# Reading binder edits against tRNA 2-thiouridine synthesizing protein D

The binder covers a helix and a neighbouring strand on bacterial tRNA 2-thiouridine synthesizing protein D, a surface of hydrophobic side chains bordered by charged ones. This 84-residue minibinder pairs its first strand with the target's strand and lays its first helix against the target's helix.

Target sequence: MANLTMILLSGAAENEDSVFATRLTEAALAKGHKVQIYLFGNGVNLSKKEFPIEGDLHIAGRLLEHIEPTKVIDALGALTEKGADISTCHTNEHARGIESREYAGGIKWGDVGGTFSKYLMTTDVLLTVGH

Starting binder: GGDENLNVIIFSRVKGESEEEIRRKALEKLKIFLDILEEIKEEYPEFYEFIKEVFENIEKAKNLKPIKPKKGLNEPHPVRVEQQ

Modelled complex:
């Protein structure tokens, strides 16, 4: 058993990086490894319960069903149920106007000095994914 | 899709009293990572092959140096060995 840590820097919608992170995590968990994910920079957008397309509930619901970002967020939620430890950087969330601590799919509040430092102290392998 | 647009940097801290011990520990960590990647290599074949090449170069190397990725990867993947 090894401990794999990812700093996920990319949001849900724009590239293959967030998809790669979910697929690598799924594979590592299936082989009995531990996975820690720290959402940082634009990656904190993966913690949102609600997307910026809120408005008329009928229209917003139909748009969400057609947007690929929900597939990545749903995957992260499923991964937490399988044991992934996923935390979002509270400082980066505040800088992006994310003021609530209500996070999607089992994602937890995190900070550089506590949460991320603990990940660094416990990890066997660290990856940055995205930019 | 695929691994042509991936932006991944890998860090692994390895400590040892000798170059041989450092090499052995680095190879052990990379082998674990390759075993994980085996499950998704059909989805990310170029990334898998790059990590396999890193493993082989460390296995044969007299000095550990950063390895540039093969065509299609977005960021170099330096592997750094620390002796402390």
């Amino acid at each position: 058993m090894a401990n794999l840590t990812m700093i996920l820097l990319s949001g849900a919608a724009e590239n293959e990086d967030s998809v790669f992170a979910t697929r690598l995590t799924e594979a590592a968990l299936a082989k009995g490894h531990k996975v820690q994910i720290y959402l940082f920079g634009n990656g904190v957008n993966l913690s949102k319960k609600e997307f910026p397309i809120e408005g008329d509930l009928h229209i917003a619901g139909r748009l969400l069903e057609h947007i690929e970002p929900t597939k990545v967020i749903d995957a992260l939620g499923a991964l937490t149920e399988k044991g992934a430890d996923i935390s979002t950087c509270h400082t980066n969330e505040h800088a992006r106007g994310i003021e609530s601590r209500e996070y999607a799919g089992g994602i937890k509040w995190g900070d550089v000095g506590g949460t991320f430092s603990k990940y660094l102290m416990t990890t066997d392998v660290l990856l940055t994914v995205g930019h | 899709g695929g691994d042509e647009n991936l932006n991944v940097i890998i860090f692994s801290r390895v400590k040892g009293e000798s170059e041989e011990e450092i090499r052995r520990k680095a190879l052990e960590k990379l082998k674990i990572f390759l075993d994980i990647l085996e499950e998704i290599k059909e989805e990310y074949p170029e990334f898998y092959e790059f990590i396999k090449e890193v493993f082989e170069n460390i296995e044969k190397a007299k000095n550990l140096k950063p390895i540039k990725p093969k065509k299609g990867l977005n960021e170099p993947h330096p592997v750094r060995v620390e002796q402390q």

All structures and binding outcomes here are computed, not measured. Each candidate is compared with the reference, the best design so far, and edits always refer to binder residues.

## P78F

The P78F variant is predicted to gain a great deal of affinity. P78, on the binder's second strand, has no lasting target contact, whereas phenylalanine reaches target L120, T123 and L126. Binder R13 also gains contacts with target M121, T123 and D124, so the ring plausibly both covers hydrophobic surface and settles the adjacent strand. This candidate becomes the reference.

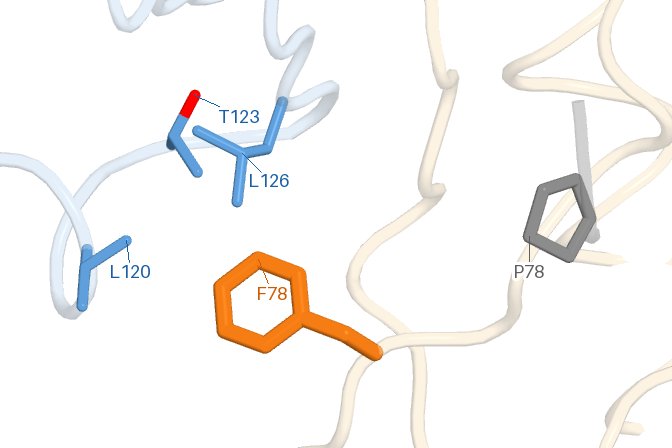
P78F near target L120, T123 and L126, with the old binder overlaid on the new pose, the old side chain gray, the new one orange and target residues blue. Throughout, dashed lines are the polar contacts of just the one model drawn; some don't hold up in repeat predictions, and the text doesn't count them.

## I40V+F78I

I40V+F78I on the target: a large predicted impairment. In the first helix, I40 touches target F20, R23 and L24, but the shorter valine keeps only R23. Isoleucine at 78 loses the ring's contacts. Either loss could be responsible.

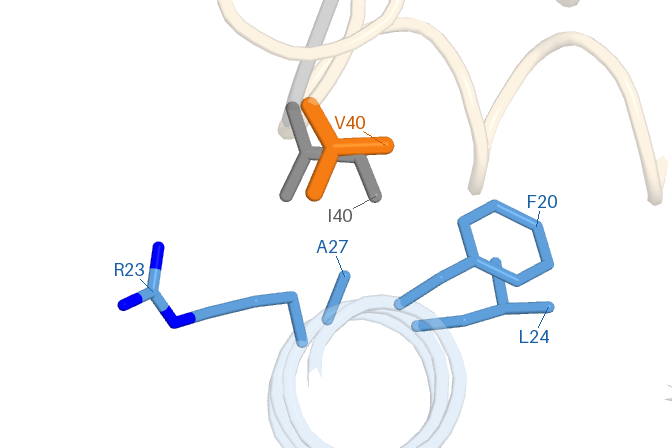
I40V beside target F20, R23, L24 and A27.

## I9T+I10V

As for I9T+I10V, the modelled binder ends up binding better. Both sit in the first strand, which suits β-branched residues. Position 9 keeps its backbone hydrogen bond with target T128 and position 10 still rests on target L127, so the contacts don't explain the gain. Both edits join P78F in the reference.

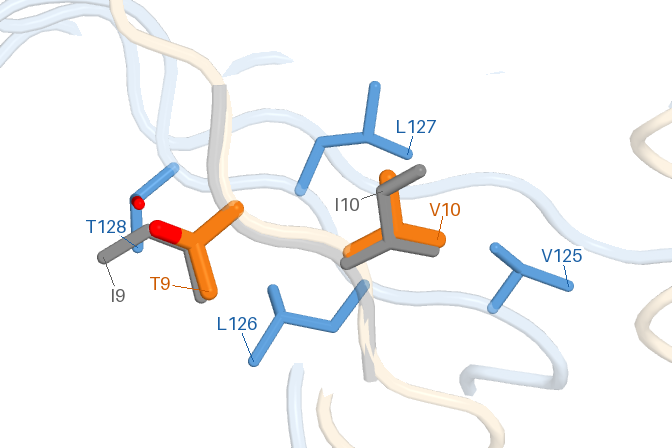
I9T+I10V along target V125, L126, L127 and T128.

## F55L

If F55L is applied, binding is expected to stay flat. Neither side chain at this second-helix position holds a target contact, which fits the indifference. The edit is not kept.

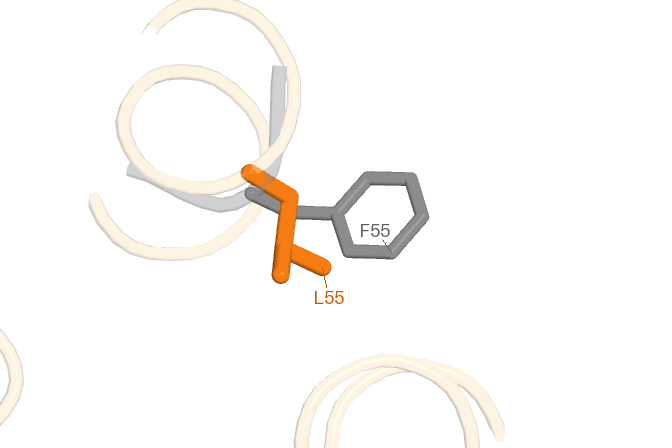
F55L, with no target residue close enough to draw.

## S12A+I58P

With S12A+I58P, predicted affinity holds. Serine and alanine at strand position 12 both just graze target D124, and position 58 stays off the interface. Proline can disrupt a helix, but here in the second helix no net cost shows. The reference stands.

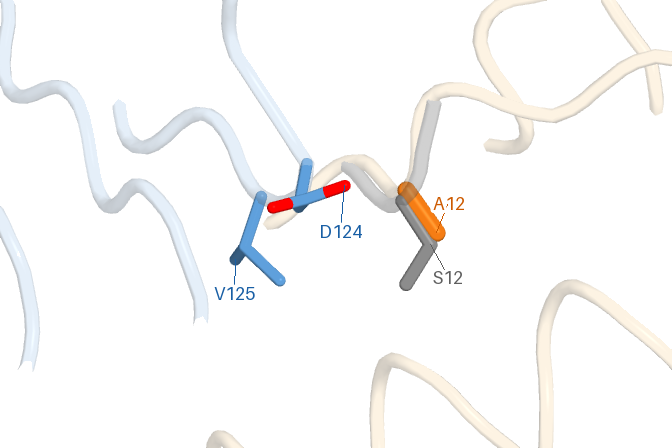
S12A beside target D124 and V125.

## K29N+E39W

K29N+E39W yields a binder computed to match the reference. These first-helix edits remove salt bridges to target D124 and K31, respectively. N29 only brushes the target, while W39 spreads over target E26, A27, A30 and K31. The added surface may offset the lost charge pairs, and neither edit is kept.

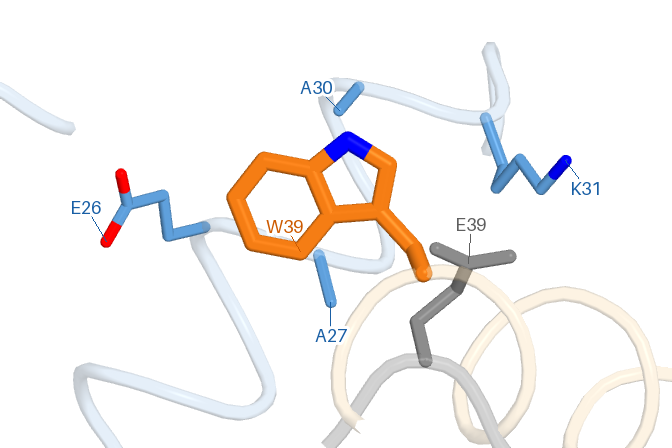
E39W beside target E26, A27, A30 and K31.

## V8W+S12Y

The V8W+S12Y variant is predicted to lose much of its affinity. In the first strand, V8 nestles among target F20, L127 and V129, whereas tryptophan merely skims L127 and T128. Y12 gains target V125, but binder F33, I36 and L37 all lose hydrophobic contacts. Tryptophan may be too bulky, although this pair doesn't isolate it.

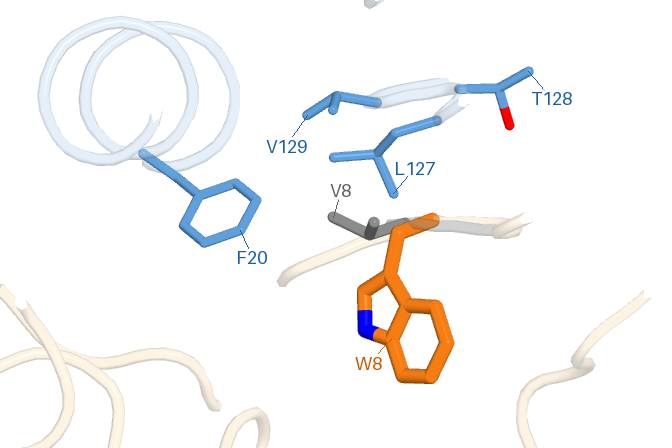
V8W with target F20, L127, T128 and V129.

## L6S

L6S on the target: a severe impairment in the prediction. L6, in the loop before the first strand, lies against target E16 and F20, while serine only grazes target H131. Binder N7 and V8 lose contacts too, suggesting that leucine's hydrophobic bulk anchors this whole stretch.

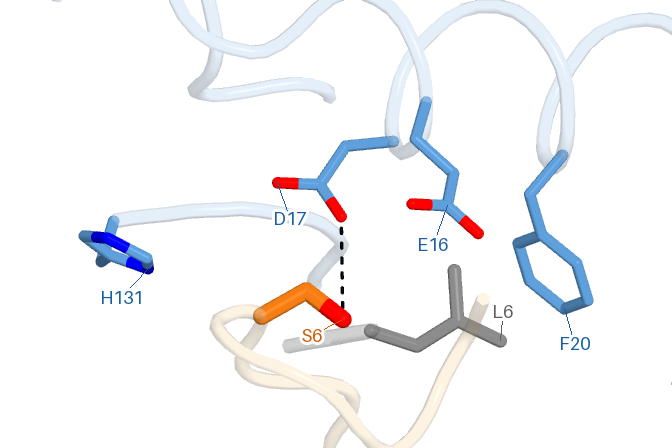
L6S with target E16, D17, F20 and H131.

## R13K+K29R

As for R13K+K29R, the binder is expected to end up binding worse. Strand residue R13 hydrogen-bonds to the backbone of target L120, M121 and D124, but lysine retains only a glancing touch on D124. R29 keeps the salt bridge to target D124 and adds a bond to its backbone, while binder F78 loses target L126. The likelier cause is losing arginine's branched hydrogen-bonding group at 13.

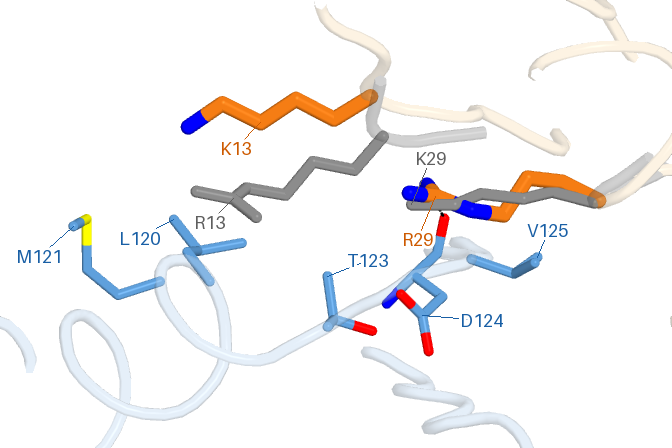
R13K+K29R near target L120, M121, T123, D124 and V125.

## V10I+I51L

If V10I+I51L is applied, predicted binding goes down. Position 10 meets target L127 either way, and position 51 in the second helix stays clear of the target. The contacts offer no explanation, though both comparisons involving position 10 favor the design with valine.

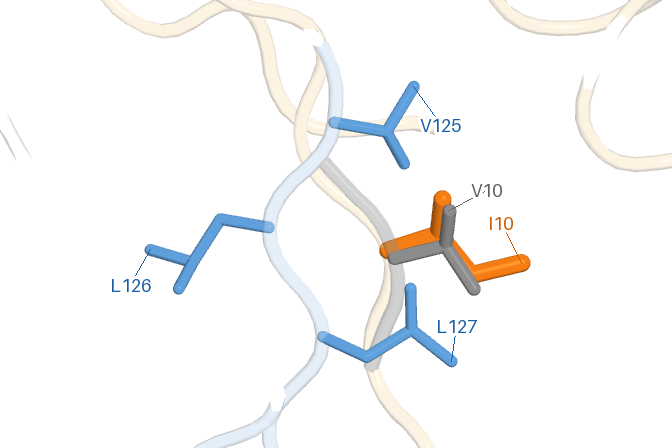
V10I beside target V125, L126 and L127.

## T9V+K29H

After T9V+K29H, computed affinity holds. V9 preserves the backbone bond to target T128, so threonine's hydroxyl appears dispensable. H29 trades the salt bridge with target D124 for a bond to its backbone and contact with target V125. The reference is unchanged.

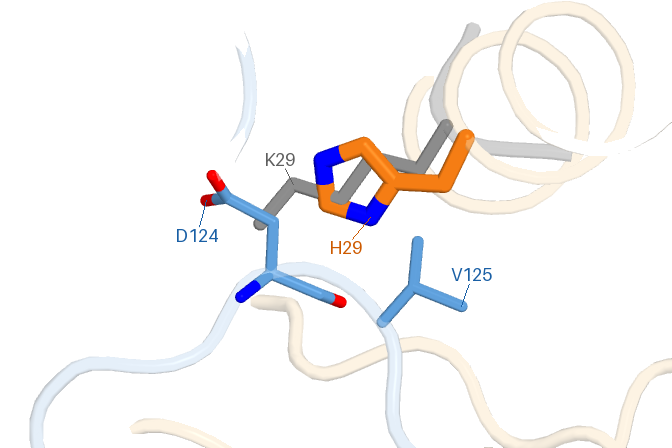
K29H beside target D124 and V125.

## I32M+I40V

I32M+I40V yields a binder predicted to be looser. In the first helix, M32 keeps target A2 and adds target H33. V40 again gives up target F20 and L24, and binder L37 and Y44 lose interactions with F20. Both I40V candidates fare poorly, hinting that valine is too short, though neither tests it alone.

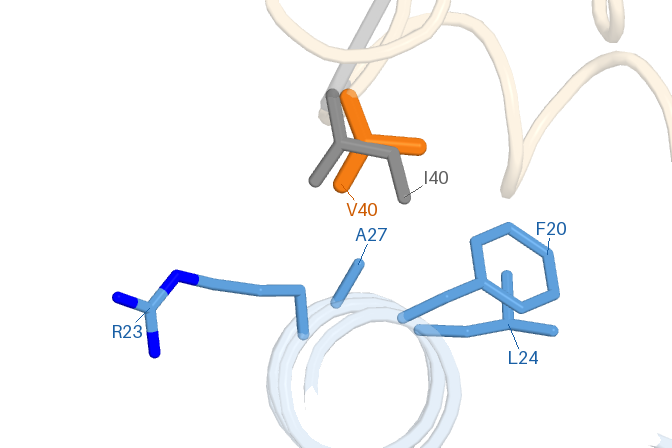
I40V with target F20, R23, L24 and A27.

## V8L

The V8L variant is expected to lose affinity. Leucine retains target F20 and V129 but lets go of L127. Since both residues are hydrophobic, valine's compact, β-branched shape probably matters.

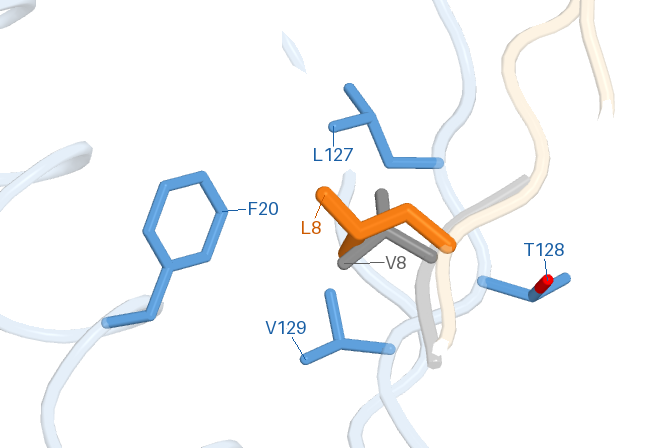
V8L with target F20, L127, T128 and V129.

## N7K+R13D

N7K+R13D on the target: a large computed impairment. Loop position 7 keeps its backbone bonds to target D17 and G130. D13 loses all of arginine's contacts, and binder K29 loses its salt bridge to target D124. Aspartate is short and may also be repelled by D124.

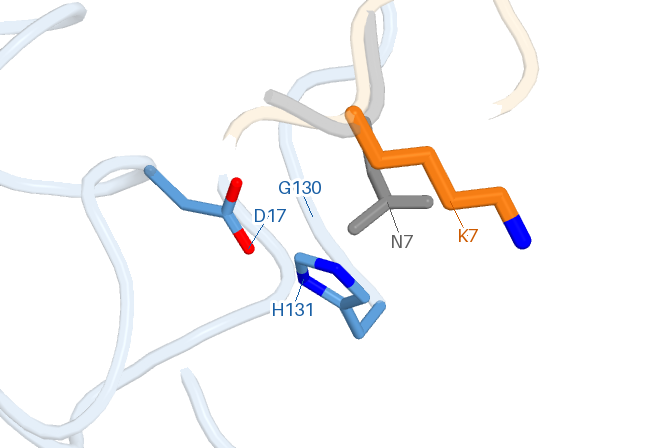
N7K near target D17, G130 and H131.

## N7D

As for N7D, the modelled binder binds about as well as before. Aspartate adds a hydrogen bond to target H131 and preserves those to target D17 and G130, which use the binder's backbone and so probably tolerate a side-chain swap. The reference keeps N7.

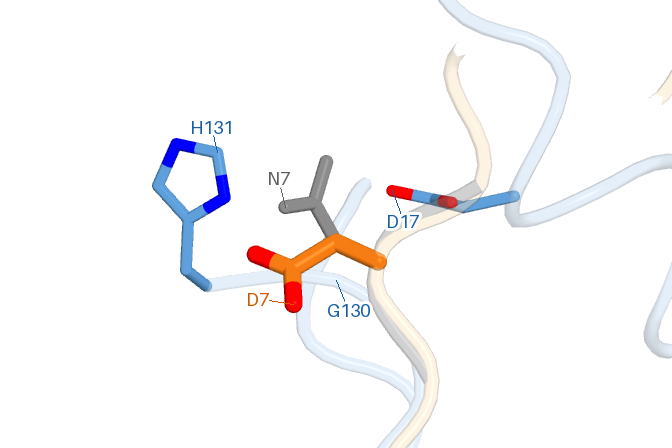
N7D near target D17, G130 and H131.

## V8A+F47I

If V8A+F47I is applied, binding is predicted to fall sharply. Alanine loses valine's snug fit and only skims target L127 and T128, while position 47 in the second helix still meets target F20. An underfilled site at 8 is plausible, but F47I may contribute.

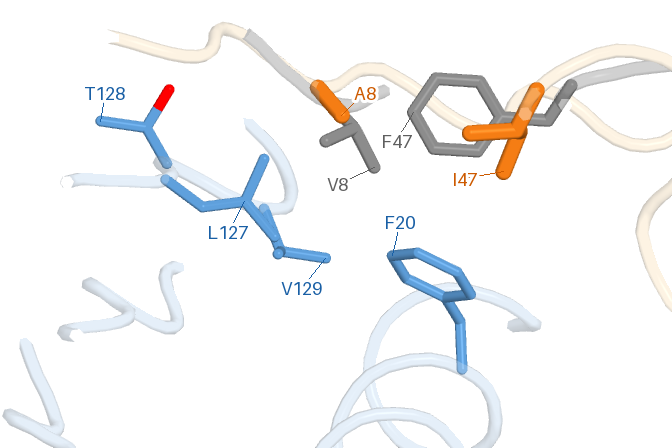
V8A+F47I with target F20, L127, T128 and V129.

## N7T+R13D

As a result of N7T+R13D, computed affinity decreases steeply. T7 retains asparagine's contacts, whereas D13 again disengages and binder I36 and L37 lose target L24 and F20, respectively. Similar losses with different residues at 7 point toward R13D without isolating it.

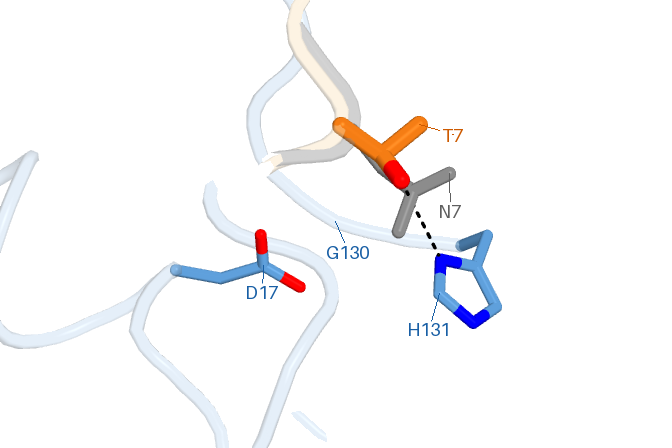
N7T near target D17, G130 and H131.

## The best design and what the target wants

The best design is P78F+I9T+I10V, predicted to bind far better than the start, with a confidently modelled interface.

Final binder: GGDENLNVTVFSRVKGESEEEIRRKALEKLKIFLDILEEIKEEYPEFYEFIKEVFENIEKAKNLKPIKPKKGLNEPHFVRVEQQ

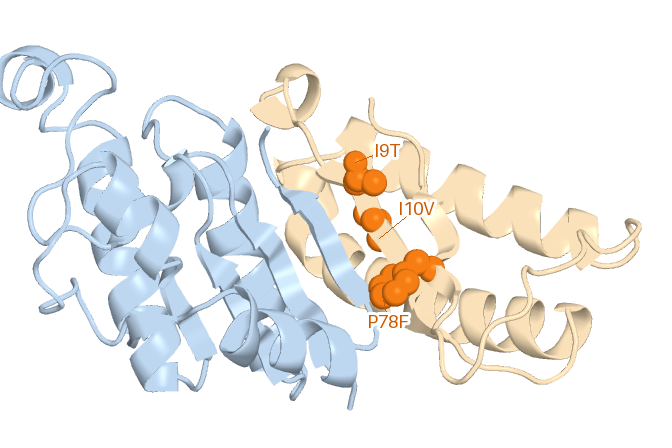
The final complex, with the target pale blue, the binder pale orange and side chains that differ from the start as orange spheres.

The predictions favor a binder whose backbone pairs along target D124 to G130, with a compact valine at 8, an arginine at 13 to reach the target's backbone, and an aromatic ring at 78 against target L126. They also favor hydrophobic cover over target F20 and L24, to which binder L6 and I40 contribute. The support for R13 and I40, and more tentatively V10, comes from combined edits.

Binder positions 7, 9, 29, 39 and 55 appear more forgiving, and extra contacts there bring no clear gain. The changes to avoid, going by these predictions, are a small polar residue at 6, a larger or smaller one at 8, lysine or especially aspartate at 13, and smaller side chains at 40 and 78.